Side-chain swaps in a nanobody against an ECF-type sigma factor

The target was an ECF-type RNA polymerase sigma factor from Flavobacteriaceae, a member of a family that directs bacterial RNA polymerase to particular promoters. The site was a helical surface where aromatic and aliphatic side chains lay among glutamines and acidic residues.

Target sequence: MLSLFYPIVLNYKEQFTLSEKELIERCCKQDLRAQSELYQLFADKLFHVCLKYSKNYEDAEDTLQDSFLSIFSKIHQYKKKGSFEGWMKRVVINTALQKYRSKAMLNTVPEENIEEGTGEINFEKENISVDYLLSLIQELPDRYRLVFNLYVLDRFSHKEIAAMLKISEGTSKSNLSRARCFLKQKIEANQHIEK

Starting nanobody: QVQLVETGGGLVQPGGSLKLSCAASGSISRIGMMGWYRQAPGKQRELVATMPSKKLIFSEDSVKGRFTISRDNAKNTVYLQMNSLKPEDTAVYYCNADPGLSSSADYWGQGTQVTVSS

Folding the sequences together gives this model.
């Protein structure tokens, strides 16, 4: 009975059983099979990061592709000062931001001084689904979407955001305030979003 | 449920060319992988080439420069152009699709025989 020696129930993921250390070491040597395995293991998780920074699904796909090229070229720089997944997410965020750095609009502070963001939005208390929130974030203008994601969702400081986007800290604060205002208005306009 | 149908295999002389085609019955995510594996008699199935996108292609060193993988997302189809074929390329070639989110499930075609002999 050959099936008793090679059970059909073998985990389909056994061919991905390289330790994380081994996977990283082989990717540093440009081993294409290791690179393919890294993609298979992390593409879904990293795609979700791309989605929140992108205006649509197509842009997120493009960002994911560029992100993996960047990960493979930079993987030797991973110094093990945090999780490997965290390091890759940081590369993805930087890749997403590079698409906007040359755009003059990121450096423009809208001349209208919309009220300071005095009200925080507690999305859990508002009972807003993750999918609905993602759709609202994707509707934001690029400059507001980037600062909202970086500050609120990914917990970067305004100083860090200013350096990452090559804008002033004041611009970062203003863009965050406007992002919150837009989201609050959208949520309030859609009274009683489906629970 | 995705079904994969391979075509294009056959018998060819050394130095010849073949083009394999694999059509999926449903849409495969553009971040999902589609590609080709092969299994020679008495050997384990091995990766030939696979691609999640046109910018990112993984292929085995022994076929680089001779085999070209391409993907037409509008037709849910992946292709393998095989040039300069050698007897060592004789195998059953299997289409594979990994949609990404289903965690443990890949889809496989039935396989198409490629035989390179004089």
């Amino acid at each position: 009975m050959l099936s008793l020696f090679y059970p059909i129930v073998l985990n389909y993921k056994e061919q991905f059983t390289l330790s994380e250390k081994e996977l990283i070491e082989r990717c540093c040597k440009q081993d294409l099979r290791a690179q393919s395995e890294l993609y298979q293991l992390f593409a879904d998780k990293l795609f979700h990061v791309c989605l929140k920074y992108s205006k649509n699904y197509e842009d997120a796909e493009d960002t994911l592709q560029d992100s993996f090229l960047s990960i493979f070229s930079k993987i030797h720089q991973y110094k093990k000062k945090g999780s490997f997944e965290g390091w890759m997410k940081r590369v993805v965020i930087n890749t997403a931001l590079q698409k906007y750095r040359s755009k003059a609009m990121l450096n423009t502070v809208p001349e209208e001084n919309i009220e300071e963001g005095t009200g925080e939005i507690n999305f859990e208390k508002e009972n807003i689904s993750v999918d609905y929130l993602l759709s609202l974030i994707q509707e934001l203008p690029d400059r507001y979407r980037l600062v909202f994601n970086l500050y609120v969702l990914d917990r970067f400081s305004h100083k860090e955001i200013a350096a990452m986007l090559k804008i002033s800290e004041g611009t970062s604060k203003s863009n965050l305030s406007r992002a919150r205002c837009f989201l609050k208005q959208k949520i309030e306009a859609n009274q009683h979003i489906e629970k | 449920q995705v079904q994969l149908v391979e075509t294009g295999g056959g018998l060819v002389q050394p130095g010849g060319s073949l083009k394999l085609s694999c059509a999926a019955s449903g849409s495969i995510s553009r971040i999902g992988m589609m590609g080709w594996y092969r299994q020679a008699p008495g050997k384990q199935r091995e990766l030939v080439a696979t691609m999640p996108s046109k910018k990112l292609i993984f292929s085995e060193d022994s076929v680089k420069g001779r085999f070209t993988i391409s993907r037409d997302n509008a037709k849910n189809t992946v292709y393998l152009q095989m040039n300069s074929l050698k007897p060592e390329d004789t195998a059953v070639y299997y289409c594979n699709a990994d949609p990404g989110l289903s965690s443990s499930a890949d889809y496989w075609g039935q396989g198409t025989q490629v035989t390179v002999s004089s």

All structures and binding effects here came from computation, not experiment. Numbering is sequential along each chain and follows no antibody scheme. Every swap was in the nanobody, and each candidate was compared with the parent sequence, the best design up to that point.

In the starting model, the nanobody's CDR1 set Ile31 against target Phe47 and Leu64. In CDR2, Leu56 and Phe58 met a patch around target Tyr39 and Phe72, while Lys55 formed a salt bridge with target Asp66. CDR3 reached target Asp44 through Leu101.

Asp98→Arg, in CDR3, was predicted to improve binding. The aspartate had only grazed target Gln40. Arginine lay against that glutamine and formed a salt bridge with target Glu37, and framework Leu47 gained contact with target Leu32. Replacing a short acid with a long, positive side chain probably suited this acidic part of the site. Arg98 was carried forward.

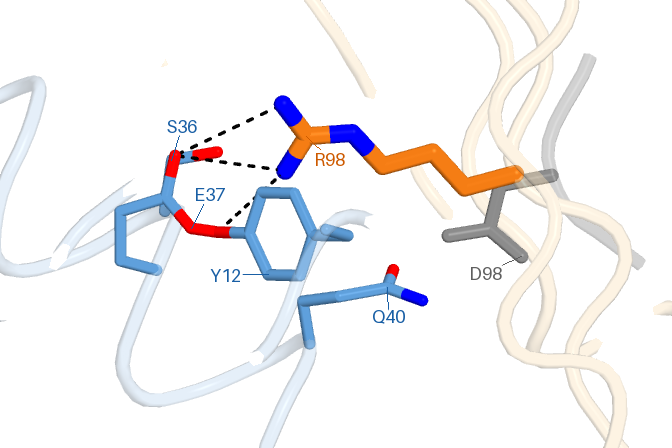
Asp98→Arg near target Ser36, Glu37 and Gln40, with the old side chain in gray, the new one in orange and target residues in blue. The close-ups each come from a single predicted structure, whose polar contacts are dashed; the text counts only contacts that most of the models share.

Lys55→Arg, in CDR2, left predicted binding about the same. Lysine had made a backbone hydrogen bond to target Gln65 and a salt bridge with target Asp66. Arginine kept the bridge and hydrogen-bonded to Gln65 and the backbone of target Asp62. Either positive side chain seemed to serve, and the parent sequence kept lysine.

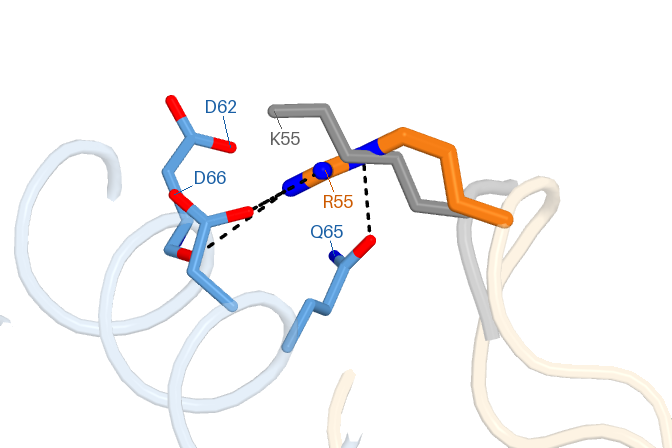
Lys55→Arg beside target Asp62, Gln65 and Asp66.

With Phe58→Asp, in CDR2, the nanobody was far less likely to bind, by the model. The ring had rested against target Leu32, Gln35, Ser36, Tyr39 and Phe72, whereas the candidate could not be placed reliably. A short, charged group was presumably a poor substitute on this largely nonpolar patch.

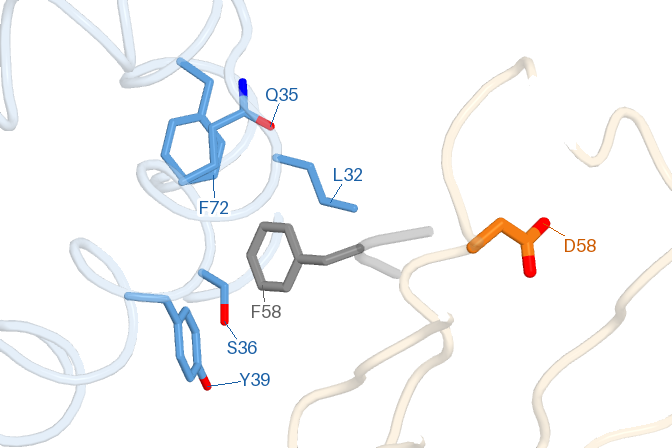
Phe58→Asp, laid onto the parent sequence's pose, with target Leu32, Gln35, Ser36, Tyr39 and Phe72.

Thr50→Asp, also in CDR2, was predicted to impair binding. Threonine had sat at the edge of contact with target Ser36. Aspartate hydrogen-bonded to that serine, but the nanobody's Lys55 lost its backbone bond to target Gln65. The new bond may not have repaid the cost of partly burying a charge.

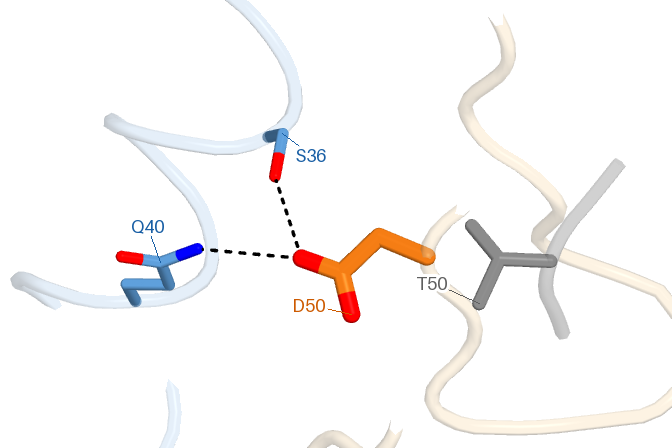
Thr50→Asp near target Ser36 and Gln40.

The Phe58→Val candidate was predicted to bind much more weakly. Valine kept contact with target Leu32 but gave up the ring's contacts with target Gln35, Ser36, Tyr39 and Phe72. Nonpolar character alone was apparently not enough, and the position seemed to need reach as well.

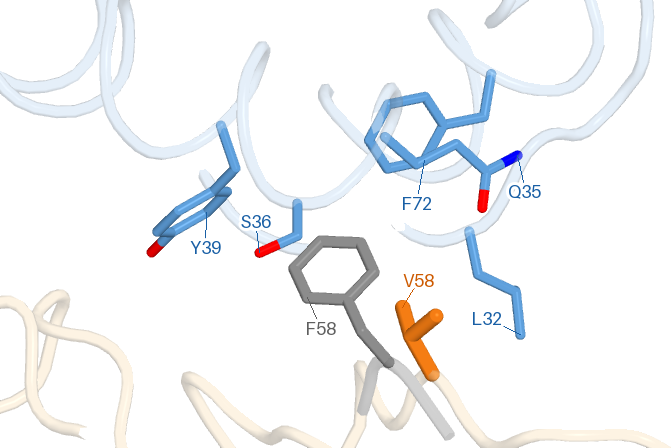
Phe58→Val with target Leu32, Gln35, Ser36, Tyr39 and Phe72.

Ser103→Gln, in CDR3, made no real difference to predicted binding. Serine had brushed target Gln40, and glutamine found no consistent partner, as would fit a position outside the working interface. Serine stayed.

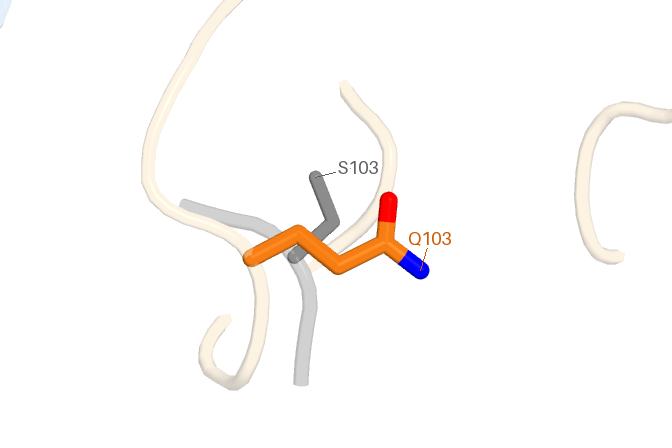
Ser103→Gln, with no target residue close enough to be drawn.

Ile31→Phe/Leu101→Gly/Asp106→Leu, spanning CDR1 and CDR3, was predicted to impair binding severely. Ile31 had nestled against target Asp44, Phe47 and Leu64, with a backbone hydrogen bond to target Tyr39. Leu101 had made a backbone bond to target Asp44, and Asp106 had only skimmed target Tyr12. The candidate had no dependable binding mode. Crowding by the new ring or a looser CDR3 could have contributed, but no single swap could be blamed.

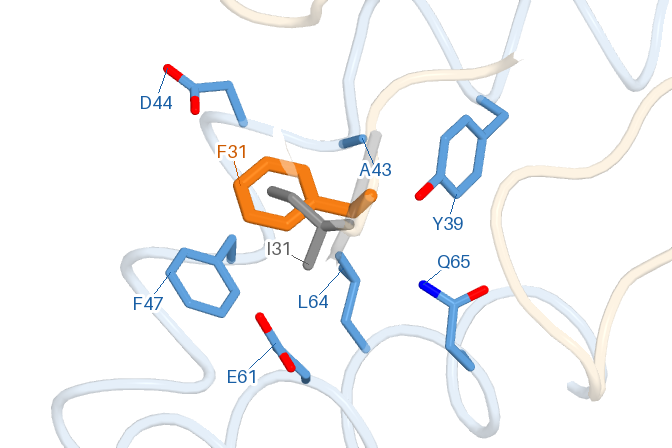
Ile31→Phe, one of the combined swaps, with target residues including Tyr39, Asp44, Phe47 and Leu64.

After Ser59→Met, in CDR2, predicted binding was essentially unchanged. Both side chains made only glancing contact with target Leu32, so methionine's added nonpolar length seemed to go unused. The swap was not kept.

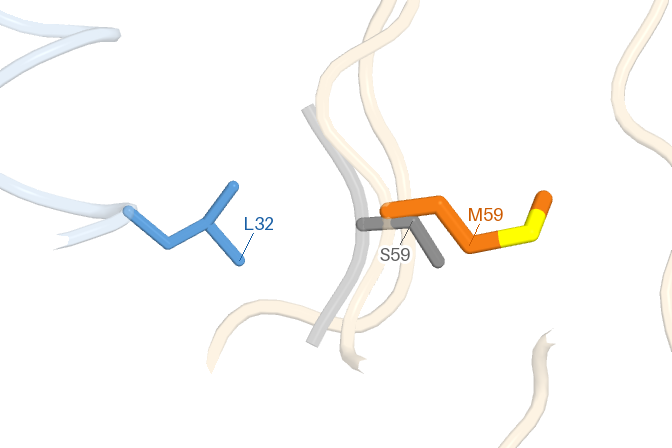
Ser59→Met near target Leu32.

Ile31→Lys made the nanobody far less likely to bind, by the model. Isoleucine had fitted against target Phe47 and Leu64, and with lysine no trustworthy pose emerged. Although target Asp44 and Glu61 were nearby, the spot itself probably called for a compact hydrocarbon group rather than a charge.

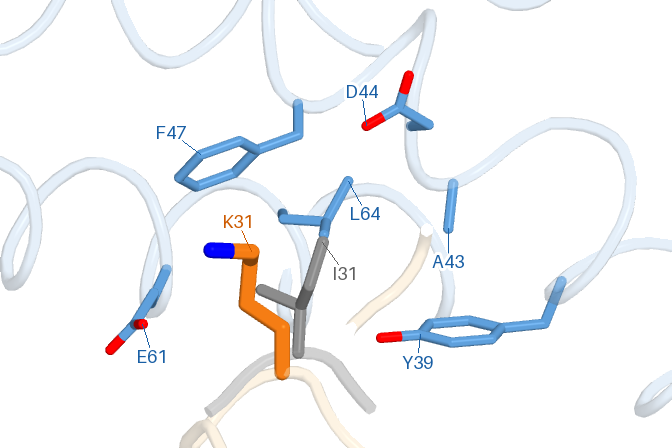
Ile31→Lys with target Tyr39, Ala43, Asp44, Phe47, Glu61 and Leu64.

Pro52→Leu, in CDR2, was predicted to weaken binding. Both residues lay against target Tyr39, but the pose shifted. The nanobody's Arg30 gained a salt bridge with target Asp62, while its Met33 left target Gln40, its Leu56 left Tyr39, and its Lys55 lost the backbone bond to target Gln65. Proline's compact, rigid ring may have held the loop in a shape that suited its neighbors.

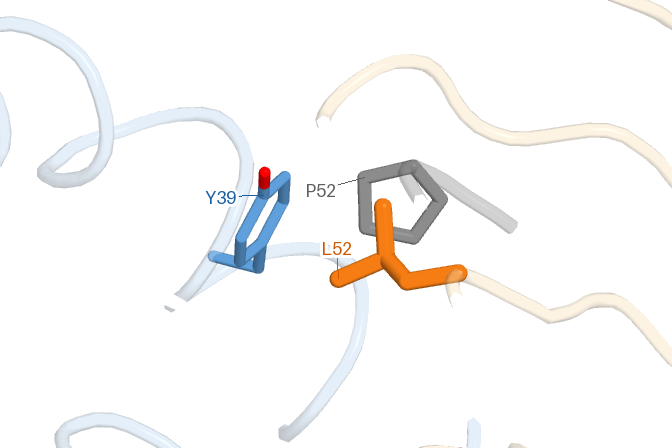
Pro52→Leu against target Tyr39.

The nanobody with Ile31→Leu was predicted to bind more weakly. Leucine still met target Phe47 and Leu64 and also reached target Glu61, but the contact with target Asp44 and the backbone hydrogen bond to target Tyr39 disappeared. The pose moved, and the nanobody's Arg98 no longer lay against target Gln40. Since the two side chains are isomers, isoleucine's branching close to the backbone probably mattered to the fit.

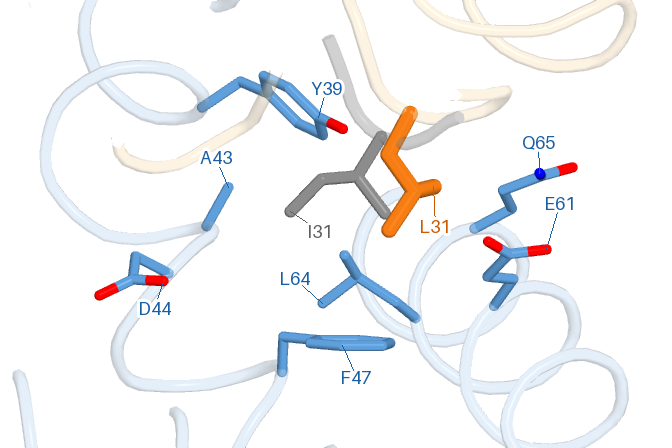
Ile31→Leu with target residues including Tyr39, Asp44, Phe47, Glu61 and Leu64.

Phe58→Thr was predicted to impair binding greatly. In place of the ring's broad contact from target Leu32 to Phe72, the model offered no reliable complex. Threonine is as short as valine and more polar, so it presumably also failed to cover the patch.

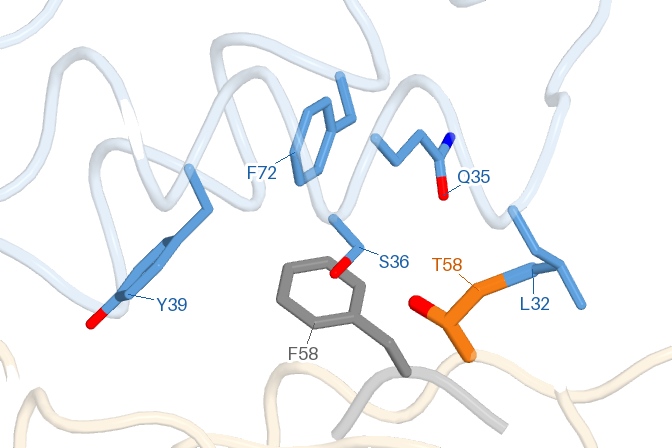
Phe58→Thr with target Leu32, Gln35, Ser36, Tyr39 and Phe72.

Leu101→Phe left the nanobody about as likely to bind, by the model. The backbone hydrogen bond to target Asp44 gave way to a contact between the new ring and target Phe47. The gain and loss may have cancelled, and the parent sequence was retained.

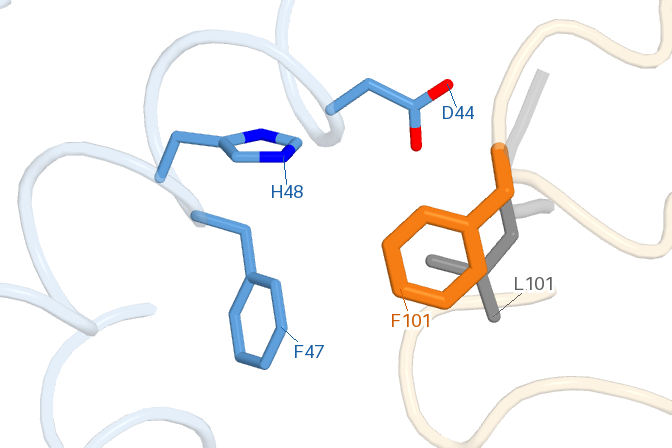
Leu101→Phe near target Asp44, Phe47 and His48.

With Leu101→Asn, the nanobody was predicted to bind more tightly. Asparagine also gave up the backbone bond to target Asp44 and sat only loosely beside that residue and target Gln40. Elsewhere, the nanobody's Pro99 gained a backbone hydrogen bond to Gln40, and a backbone bond to target Gln65 passed from its Lys55 to its Lys54. Asparagine's own contacts did not explain the gain, though a small polar residue may have let CDR3 settle better. Asn101 joined Arg98 in the parent sequence.

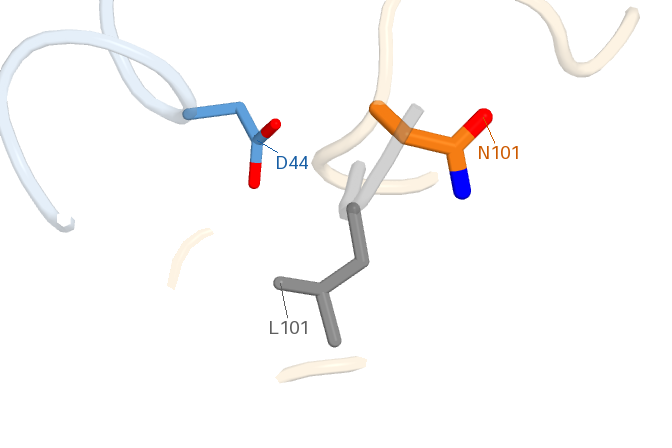
Leu101→Asn near target Asp44.

Ser53→Gln/Phe58→Leu/Gly100→Ser, across CDR2 and CDR3, made binding more likely, by the model. Position 53 traded a hydrogen bond to target Gln65 for a faint contact with target Glu61. Leu58 held on to target Gln35, Ser36 and Phe72, though not Leu32 or Tyr39. Ser100, like the glycine before it, was scarcely in contact. Elsewhere in the nanobody, Arg30 reached target Tyr57, Ile31 met target Ala43, and Arg98 hydrogen-bonded to target Ser36, while Lys54 and Leu56 lost backbone bonds to Gln65. No swap could be credited alone, but in this setting leucine seemed long enough for position 58. All three were carried forward.

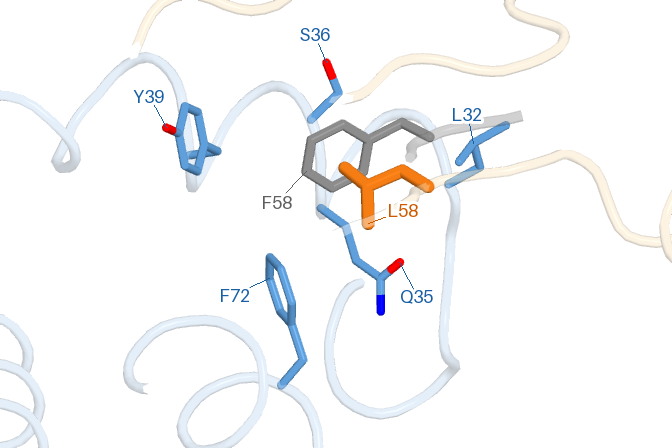
Phe58→Leu, one of the combined swaps, with target Leu32, Gln35, Ser36, Tyr39 and Phe72.

Thr50→Ile was predicted to weaken binding sharply. Isoleucine pressed against target Ser36, which threonine had hardly reached, and the nanobody's Leu58 gained contact with target Leu32. These contacts did not account for the loss. Taken with the aspartate result, it suggested that the position preferred a small, neutral, polar residue.

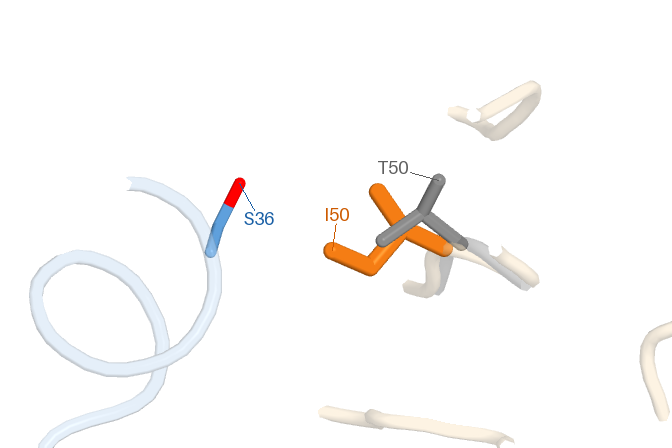
Thr50→Ile beside target Ser36.

For Leu56→Phe, in CDR2, the prediction was much weaker binding. The ring kept leucine's contacts with target Tyr39, Leu69 and Phe72 and added target Gln65. However, the nanobody's Leu58 lost target Phe72 while gaining target Leu32, and its Arg30 lost target Tyr57. The extra bulk probably displaced neighbors from a patch that leucine already filled.

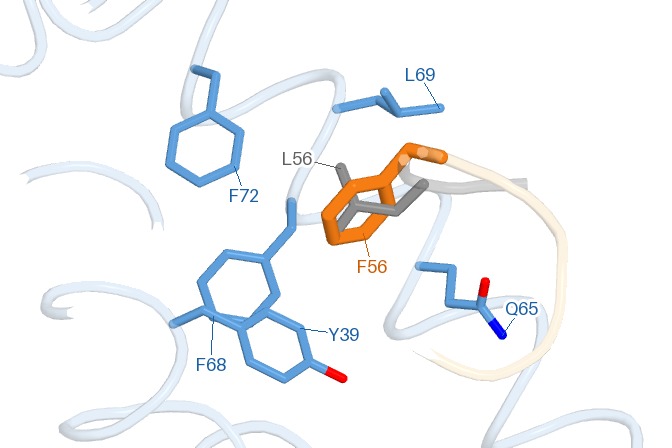
Leu56→Phe with target Tyr39, Gln65, Phe68, Leu69 and Phe72.

The best design overall carried Ser53→Gln/Phe58→Leu/Asp98→Arg/Gly100→Ser/Leu101→Asn. It was predicted to bind far more tightly than the starting nanobody, and its interface was modelled with confidence.

Final nanobody: QVQLVETGGGLVQPGGSLKLSCAASGSISRIGMMGWYRQAPGKQRELVATMPQKKLILSEDSVKGRFTISRDNAKNTVYLQMNSLKPEDTAVYYCNARPSNSSSADYWGQGTQVTVSS

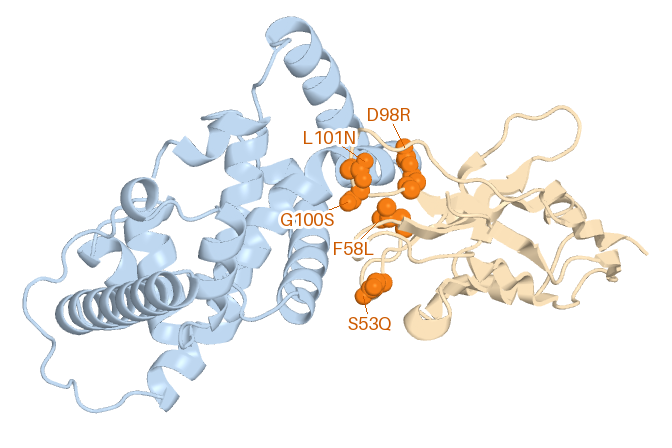
The whole final complex, with the target in pale blue, the nanobody in pale orange and the side chains that differ from the start as orange spheres.

For this target, the predictions favored a closely fitted nonpolar core. Nanobody position 31 did best as isoleucine, against target Ala43, Phe47 and Leu64, with its backbone bonded to target Tyr39. Position 52 favored proline against that tyrosine, and position 56 favored leucine against target Tyr39, Leu69 and Phe72. Position 58 needed a nonpolar side chain long enough to reach target Phe72, either phenylalanine or, alongside its companion swaps, leucine.

Around that core, the predictions favored positive side chains facing the target's acids. Arg98 paired with target Glu37, and lysine or arginine at position 55 with target Asp66. The final model also paired the nanobody's Arg30 with target Glu58 and Glu61, and its Lys54 and Lys55 with target Asp62, although positions 30 and 54 were never varied. Asparagine was preferred at nanobody position 101 and threonine at 50, while the swaps at 59 and 103 mattered little.

The choices to avoid, by the model, were lysine or even leucine at nanobody position 31, aspartate or isoleucine at 50, leucine at 52, an aromatic ring at 56, and short side chains at 58. An added contact was often no gain, especially when it came at the expense of those its neighbors already made.